Mutating a nanobody against ClpS

A histidine, set between a leucine and a lysine on one helix, marked the site where this nanobody was modelled on its target, the ATP-dependent Clp protease adaptor protein ClpS from Marinilabiliaceae. All structures and binding changes here came from a computational model that assessed predicted interfaces, and none was measured.

Target: MASYDKKDKKRRQDSENGHDHVLILHNDDVNTFDNVIDALVTFCDHDNIQAEQCATLAHYLGSCEIKRGTLPDLLEIHKMLTAQSLKVSIHQLIGP

Starting nanobody: EVQLVESGGGLVQAGGSLRLSCVASGIILSKYVMAWYRQPPGNERDWVATIYDDYTVEADSVKGRFTVSRDNAKNTLYLQMNSLEPEDTATYYCWDYNNKIWGQGTLVTVSS

Predicted starting complex, target first:
Amino acid sequence: MASYDKKDKKRRQDSENGHDHVLILHNDDVNTFDNVIDALVTFCDHDNIQAEQCATLAHYLGSCEIKRGTLPDLLEIHKMLTAQSLKVSIHQLIGP
Amino acid sequence: EVQLVESGGGLVQAGGSLRLSCVASGIILSKYVMAWYRQPPGNERDWVATIYDDYTVEADSVKGRFTVSRDNAKNTLYLQMNSLEPEDTATYYCWDYNNKIWGQGTLVTVSS
């Protein structure tokens, strides 16, 4: 039997770790492109290419996923990015 | 032994308010990341809000209506729920991320 639903298995594993949340960057009319890139590199462990792509996606599409992690880790990053006046939100991907 | 005990749930009309409490023993709440989750009937537990130190983040669905807070002297976590809607009906749980401990839950029923 090779047909196993990998989505269900991954969701259980992430739930057992208690920590599959996502941090979303939203477009804003206040921050420069360079400021957004610098914040993503500094606080989200992006390299410059990744940060530029995310900033571009947030600009053109309205939002971009910038990091997955545990809720404690994302809370800290949310605090740091909010202090930089970036618009960010945390969403649950998988329930506990 | 770590224990979390929720209270304050009940029946309330839409537009009303409730304050939930989560009393902790065996830990000092201010040192840990604590959260509120809720489980609507027949559904999974949904994240509601998180607090660490004095920093809080709420889920978008409750932002502006729910406020999480902590009283360190009483070692108690609170969830102030305002402008309640029928969709807020759920069992509400306190969660300790460090020790992986849930409380027993407290039921909130919001009638239209």
């Amino acid at each position: 039997m090779a047909s196993y639903d990998k989505k269900d298995k991954k969701r259980r594993q992430d739930s057992e770790n208690g920590h599959d949340h996502v941090l979303i960057l939203h477009n804003d009319d206040v921050n420069t492109f360079d400021n957004v890139i610098d914040a993503l590199v500094t606080f989200c462990d992006h390299d410059n290419i990744q940060a530029e792509q995310c900033a571009t996606l947030a600009h053109y599409l309205g939002s971009c996923e910038i990091k997955r992690g545990t809720l404690p880790d994302l809370l800290e990053i949310h605090k740091m990015l909010t202090a930089q006046s970036l618009k960010v939100s945390i969403h649950q991907l998988i329930g506990p | 032994e770590v224990q979390l005990v929720e209270s304050g749930g009940g029946l309330v009309q839409a537009g009303g308010s409730l304050r939930l409490s989560c009393v902790a023993s065996g830990i000092i709440l201010s040192k840990y990341v604590m959260a509120w989750y809720r489980q609507p009937p027949g559904n999974e537990r949904d994240w509601v809000a998180t607090i660490y130190d004095d920093y809080t983040v709420e889920a978008d669905s409750v932002k502006g209506r729910f406020t999480v807070s902590r009283d360190n002297a009483k070692n108690t976590l609170y969830l102030q729920m305002n402008s309640l809607e029928p969709e807020d009906t759920a069992t509400y749980y306190c969660w300790d991320y460090n020790n992986k401990i849930w409380g027993q839950g407290t039921l909130v029923t919001v009638s239209s």

Residues were numbered sequentially along each chain, not by an antibody scheme. The nanobody's CDR loops faced the target's helical stretch from Leu71 to Thr82, while its framework met the target's His21, Ile90, Gln92 and Pro96. Each round mutated the nanobody and compared it with the parent, the best design up to then.

Round 1. Valine 33 to methionine in CDR1 came with valine 57 to glutamine in CDR2. Val33 had touched the target's Pro72, and Val57 its Leu75, His78 and Ile90. The predicted effect on binding was a large reduction. No reliable pose emerged. A polar amide may have suited the largely nonpolar patch at 57 poorly, though either mutation could have been responsible.

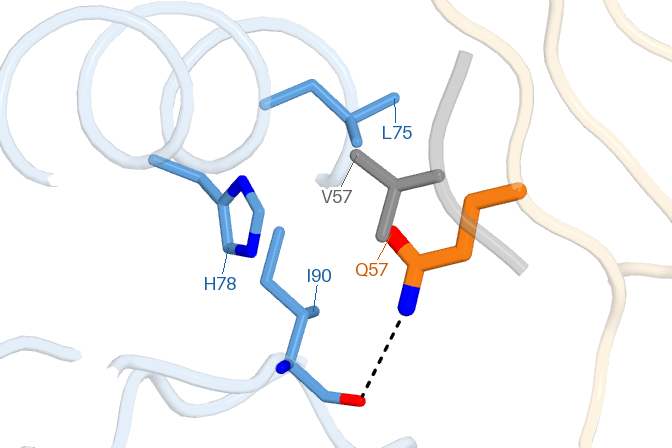
Valine 57 to glutamine near Leu75, His78 and Ile90, with the old side chain gray, the new one orange and target residues blue. The close-ups each come from a single predicted structure, whose polar contacts are dashed; only those that persist from model to model count as bonds in the text.

Round 2. Valine 33, on the target's Pro72, became tyrosine, and methionine 34, with no lasting contact, became isoleucine. For binding, the pair was predicted to be beneficial, and it entered the parent. Tyr33 lay against the target's Pro72, Leu75 and Glu76 and hydrogen-bonded to Glu76, while Ile34 stayed off the interface. The ring's longer reach was the likelier cause, though it was not tested alone.

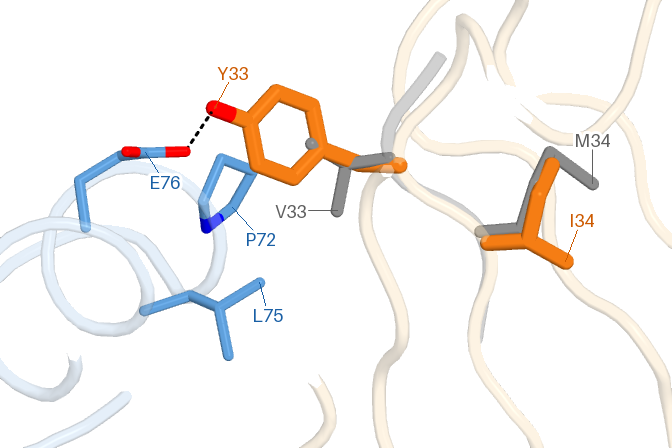
Valine 33 to tyrosine and methionine 34 to isoleucine, with target Pro72, Leu75 and Glu76.

Round 3. Tyrosine 32 to asparagine accompanied tyrosine 97 to isoleucine in CDR3. Tyr32 had made no regular contact, whereas Tyr97 had rested on the target's Leu71 and Pro72. The model estimated that binding improved, and both mutations were carried forward. Ile97 kept the same partners, Asn32 gained none, and Tyr33 stopped packing against Glu76, so the contacts did not explain the gain.

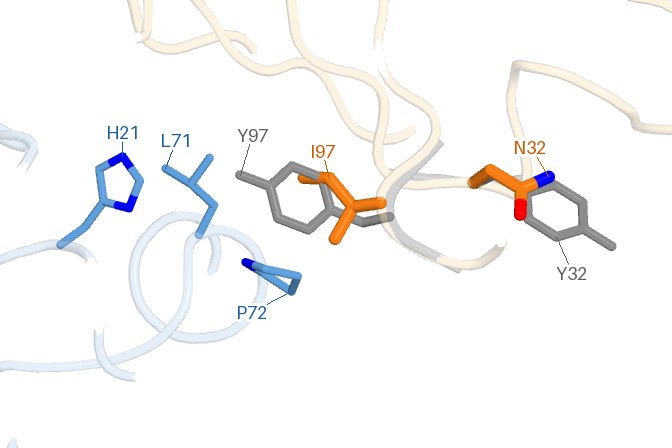
Tyrosine 97 to isoleucine and tyrosine 32 to asparagine, with target His21, Leu71 and Pro72.

Round 4. Tyrosine 55 in CDR2 was mutated to serine. It had lain across the target's Leu75, His78 and Lys79, hydrogen-bonding to His78 and Thr82. The complex was predicted to form far less readily, and the model could not place the variant with confidence. Serine kept a hydroxyl, but presumably lacked the ring needed to cover the helix and carry that group to its partners.

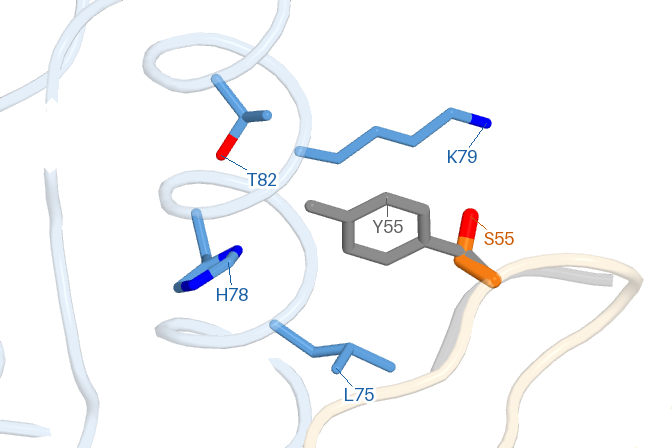
Tyrosine 55 to serine, laid onto the parent's pose, with target Leu75, His78, Lys79 and Thr82.

Round 5. Tyrosine 33 to arginine was paired with threonine 50 to proline in CDR2. Both old residues had touched the target's Leu75, and Tyr33 also Pro72. Against the parent, the computed effect was a steep loss of binding, with no dependable pose. Arginine may have fitted this nonpolar surface badly, or proline, which lacks a backbone NH, may have distorted the nanobody.

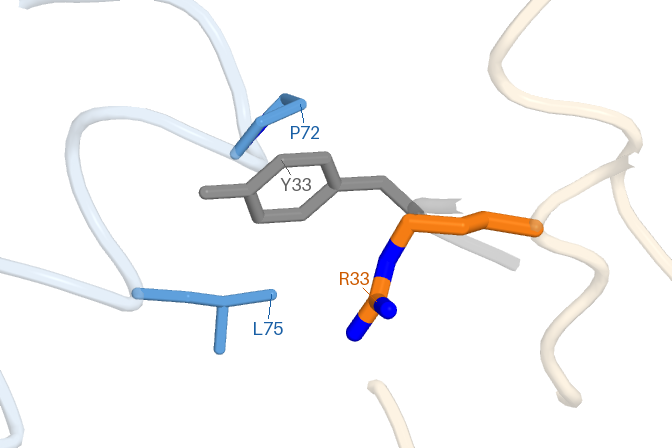
Tyrosine 33 to arginine, with target Pro72 and Leu75.

Round 6. Threonine 50, against the target's Leu75, became alanine, and tyrosine 55, spanning Leu75 to Thr82, became leucine. The pair was predicted to be highly detrimental. The pose became uncertain, perhaps because both side chains were smaller and leucine could not replace the tyrosine's hydrogen bonds.

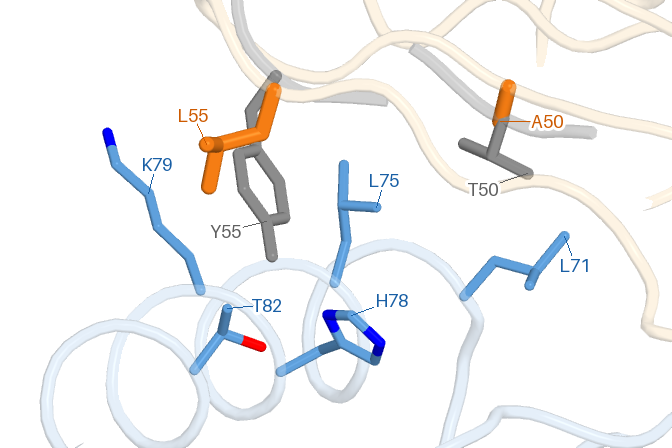
Tyrosine 55 to leucine and threonine 50 to alanine, laid onto the parent's pose, with target Leu71, Leu75, His78, Lys79 and Thr82.

Round 7. Tyrosine 55, hydrogen-bonded to the target's His78 and Thr82, was changed to glutamine. The model estimated that this greatly diminished binding, and it found no convincing pose. A flexible amide could form hydrogen bonds, but apparently could not stand in for a flat, rigid ring.

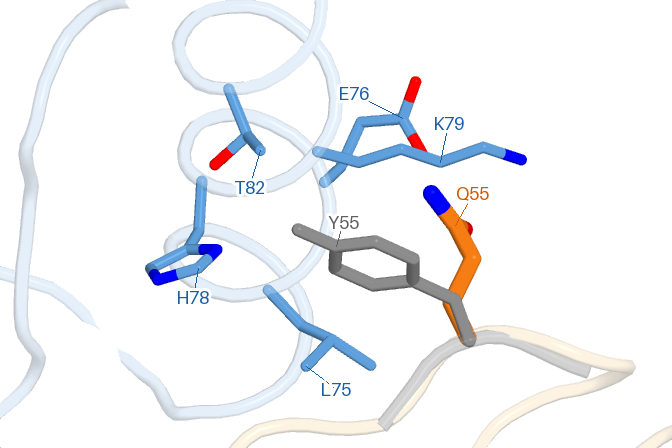
Tyrosine 55 to glutamine, laid onto the parent's pose, with target Leu75, Glu76, His78, Lys79 and Thr82.

Round 8. Threonine 50, which touched the target's Leu75, was mutated to valine. The complex was predicted to form more readily, and this variant became the parent. Val50 packed against both Leu71 and Leu75. Swapping a hydroxyl for a methyl preserved the branched shape and probably spared the cost of burying a polar group against leucines.

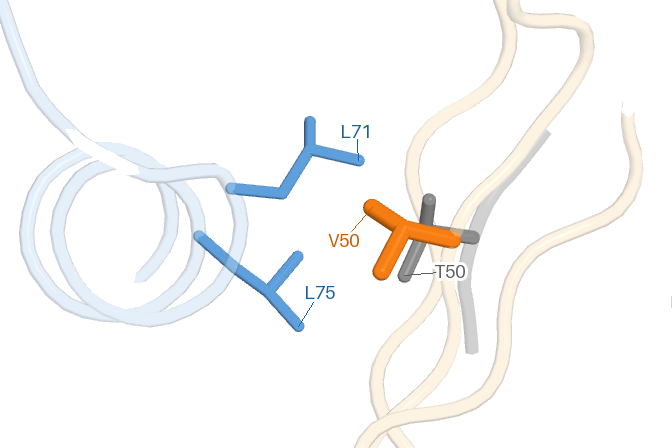
Threonine 50 to valine, with target Leu71 and Leu75.

Round 9. Isoleucine 51, which only grazed the target's Leu75, became valine, and tyrosine 55, on the Leu75 to Thr82 stretch, became histidine. The predicted effect was a reduction in binding. Val51 remained marginal. His55 packed against Leu75 and Lys79 and hydrogen-bonded to His78 and the Lys79 backbone, but lost the packing on His78 and the bond to Thr82. Its smaller ring seemed only a partial substitute.

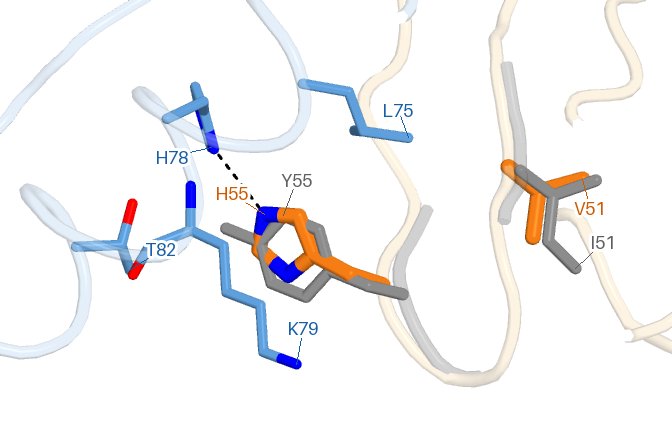
Tyrosine 55 to histidine and isoleucine 51 to valine, with target Leu75, His78, Lys79 and Thr82.

Round 10. Tyrosine 33 to tryptophan came with valine 57 to leucine. Tyr33 had touched the target's Pro72 and Leu75 and bonded to Glu76, while Val57 had met Leu75, His78 and Ile90. For binding, the pair was computed to be severely detrimental, leaving no trustworthy pose. Both replacements were larger, so either may have crowded the helix.

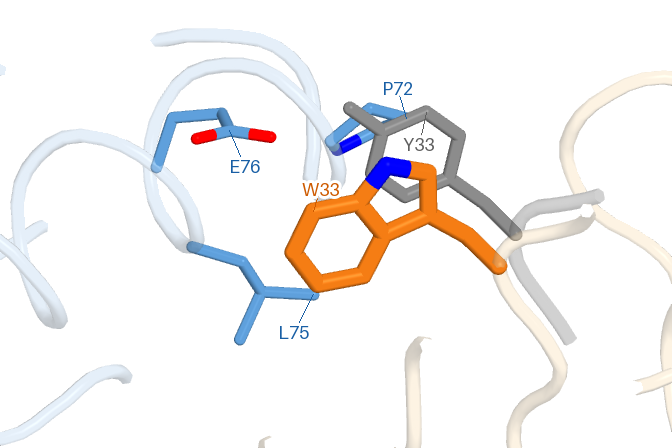
Tyrosine 33 to tryptophan, with target Pro72, Leu75 and Glu76.

Round 11. Asparagine 99 in CDR3, which had no persistent target contact, was mutated to threonine. The model estimated that binding hardly changed, and the parent was retained. Thr99 also stayed clear of the target, which probably explained the indifference.

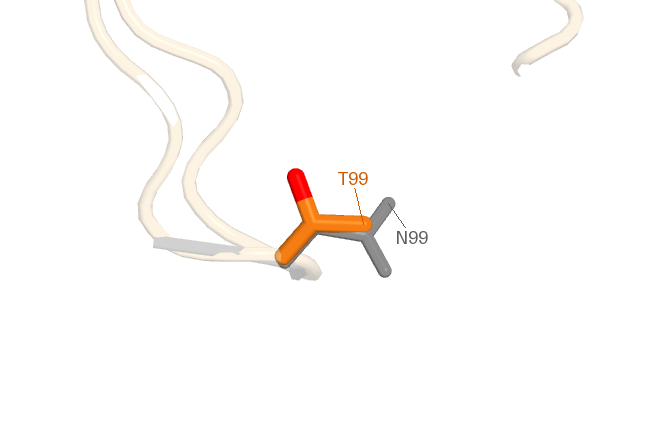
Asparagine 99 to threonine, with no target residue close enough to draw.

Round 12. Tyrosine 55, lying over the target's Leu75, His78 and Lys79, became asparagine. The modelled complex formed much less readily and had no well-defined pose. Like serine and glutamine, asparagine offered polarity without an aromatic face, which was probably too little.

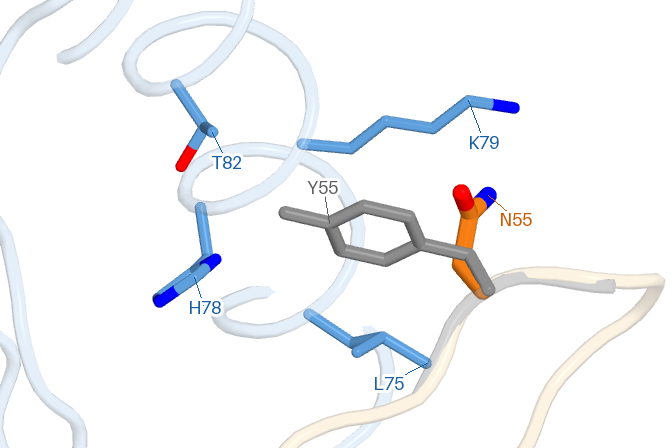
Tyrosine 55 to asparagine, laid onto the parent's pose, with target Leu75, His78, Lys79 and Thr82.

Round 13. Tyrosine 33 to isoleucine joined tyrosine 55 to leucine. The tyrosines had shared the target's Leu75 and hydrogen-bonded to Glu76 and to His78 and Thr82, respectively. The predicted effect was a large drop in binding, with no credible placement. Aliphatic side chains could make none of those bonds, a plausible cause.

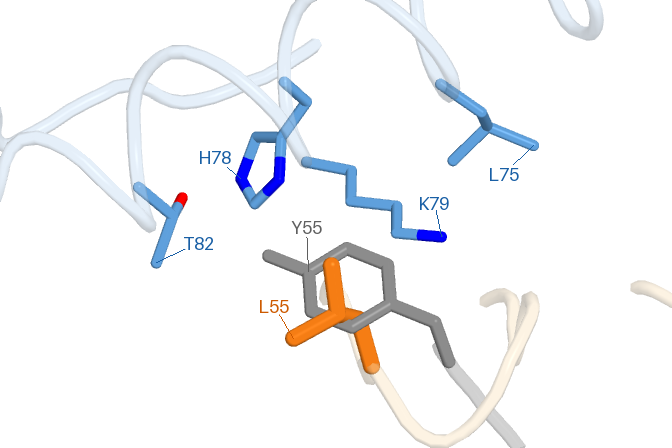
Tyrosine 55 to leucine, with target Leu75, His78, Lys79 and Thr82.

Round 14. Tyrosine 33, at the target's Pro72, Leu75 and Glu76, became arginine, and isoleucine 97, on Leu71 and Pro72, became threonine. This was predicted to be very harmful to binding, and the pose was unresolved. Arginine might have paired with Glu76, but both mutations brought polarity to the surface around Pro72, which likely preferred hydrocarbon.

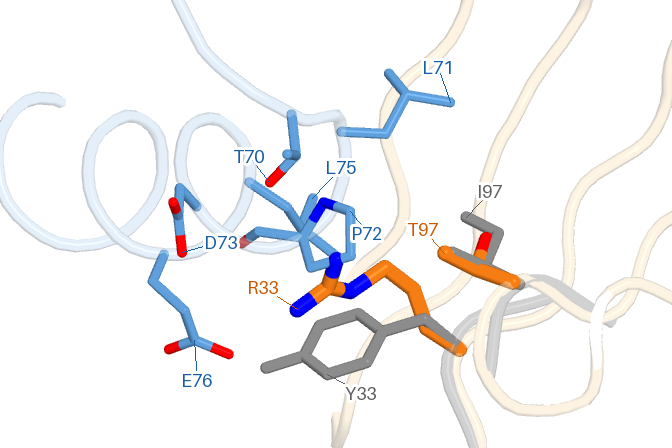
Tyrosine 33 to arginine and isoleucine 97 to threonine, laid onto the parent's pose, with target Thr70, Leu71, Pro72, Asp73, Leu75 and Glu76.

Round 15. Valine 50 to glutamate was combined with valine 57 to proline. Val50 had contacted the target's Leu71 and Leu75, and Val57 its Leu75, His78 and Ile90. The model estimated that binding fell sharply, and it settled on no pose. Burying a charge against leucines would be costly, and proline may also have strained the backbone.

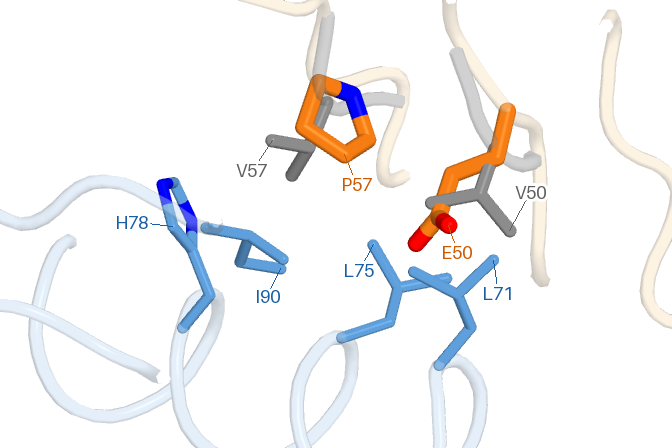
Valine 50 to glutamate and valine 57 to proline, laid onto the parent's pose, with target Leu71, Leu75, His78 and Ile90.

Round 16. Tyrosine 52, which skimmed the target's Leu75 and Glu76, became leucine, and tyrosine 55, bonded to His78 and Thr82, became tryptophan. The complex was predicted to form far less readily. Leu52 stayed peripheral. Trp55 packed against Leu75, His78, Lys79 and Thr82 and kept the hydrogen bond to His78, but not to Thr82. That loss may have mattered, though the contacts hardly explained so large a decline.

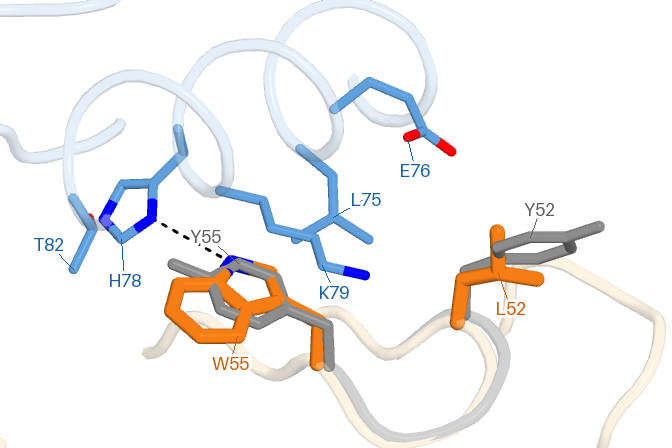
Tyrosine 55 to tryptophan and tyrosine 52 to leucine, with target Leu75, Glu76, His78, Lys79 and Thr82.

Round 17. Tyrosine 33, bonded to the target's Glu76, became tryptophan, and tyrosine 55, bonded to His78 and Thr82, became phenylalanine. The computed effect was a major reduction in binding, without a reliable pose. Phenylalanine lacked the hydroxyl, but Trp33 had also featured in the loss in round 10, so the hydroxyl's share remained unknown.

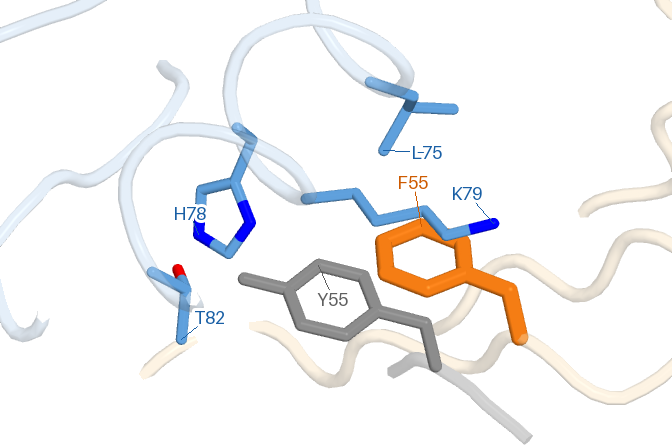
Tyrosine 55 to phenylalanine, with target Leu75, His78, Lys79 and Thr82.

The best design overall came from round 8 and carried Asn32, Tyr33, Ile34, Val50 and Ile97. It was predicted to bind far better than the start, with a confidently modelled interface.

Final nanobody: EVQLVESGGGLVQAGGSLRLSCVASGIILSKNYIAWYRQPPGNERDWVAVIYDDYTVEADSVKGRFTVSRDNAKNTLYLQMNSLEPEDTATYYCWDINNKIWGQGTLVTVSS

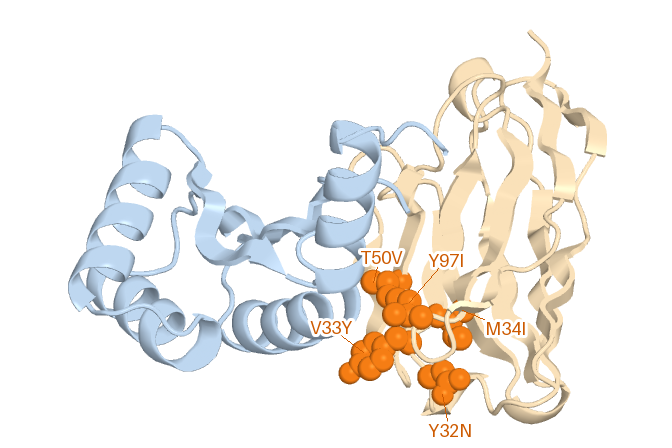
The final complex, with the target pale blue, the nanobody pale orange and side chains differing from the start as orange spheres.

The predictions favored a binder that covered the target's Leu71, Pro72 and Leu75 with compact hydrophobic side chains: valine at 50 and 57 and isoleucine at 97. They also favored tyrosines at 33 and 55, whose rings lay on the helix while reaching polar partners, Glu76 for the first and His78 and Thr82 for the second. The framework's Tyr37, Arg45, Trp47 and Trp102, never mutated, completed the interface around the target's His21, Ile90, Gln92 and Pro96.

The clearest thing to avoid was replacing Tyr55, especially with a polar residue lacking a ring. On the weaker evidence of paired mutations, the predictions also disfavored arginine or tryptophan at 33, charge or proline at 50, and longer side chains or proline at 57.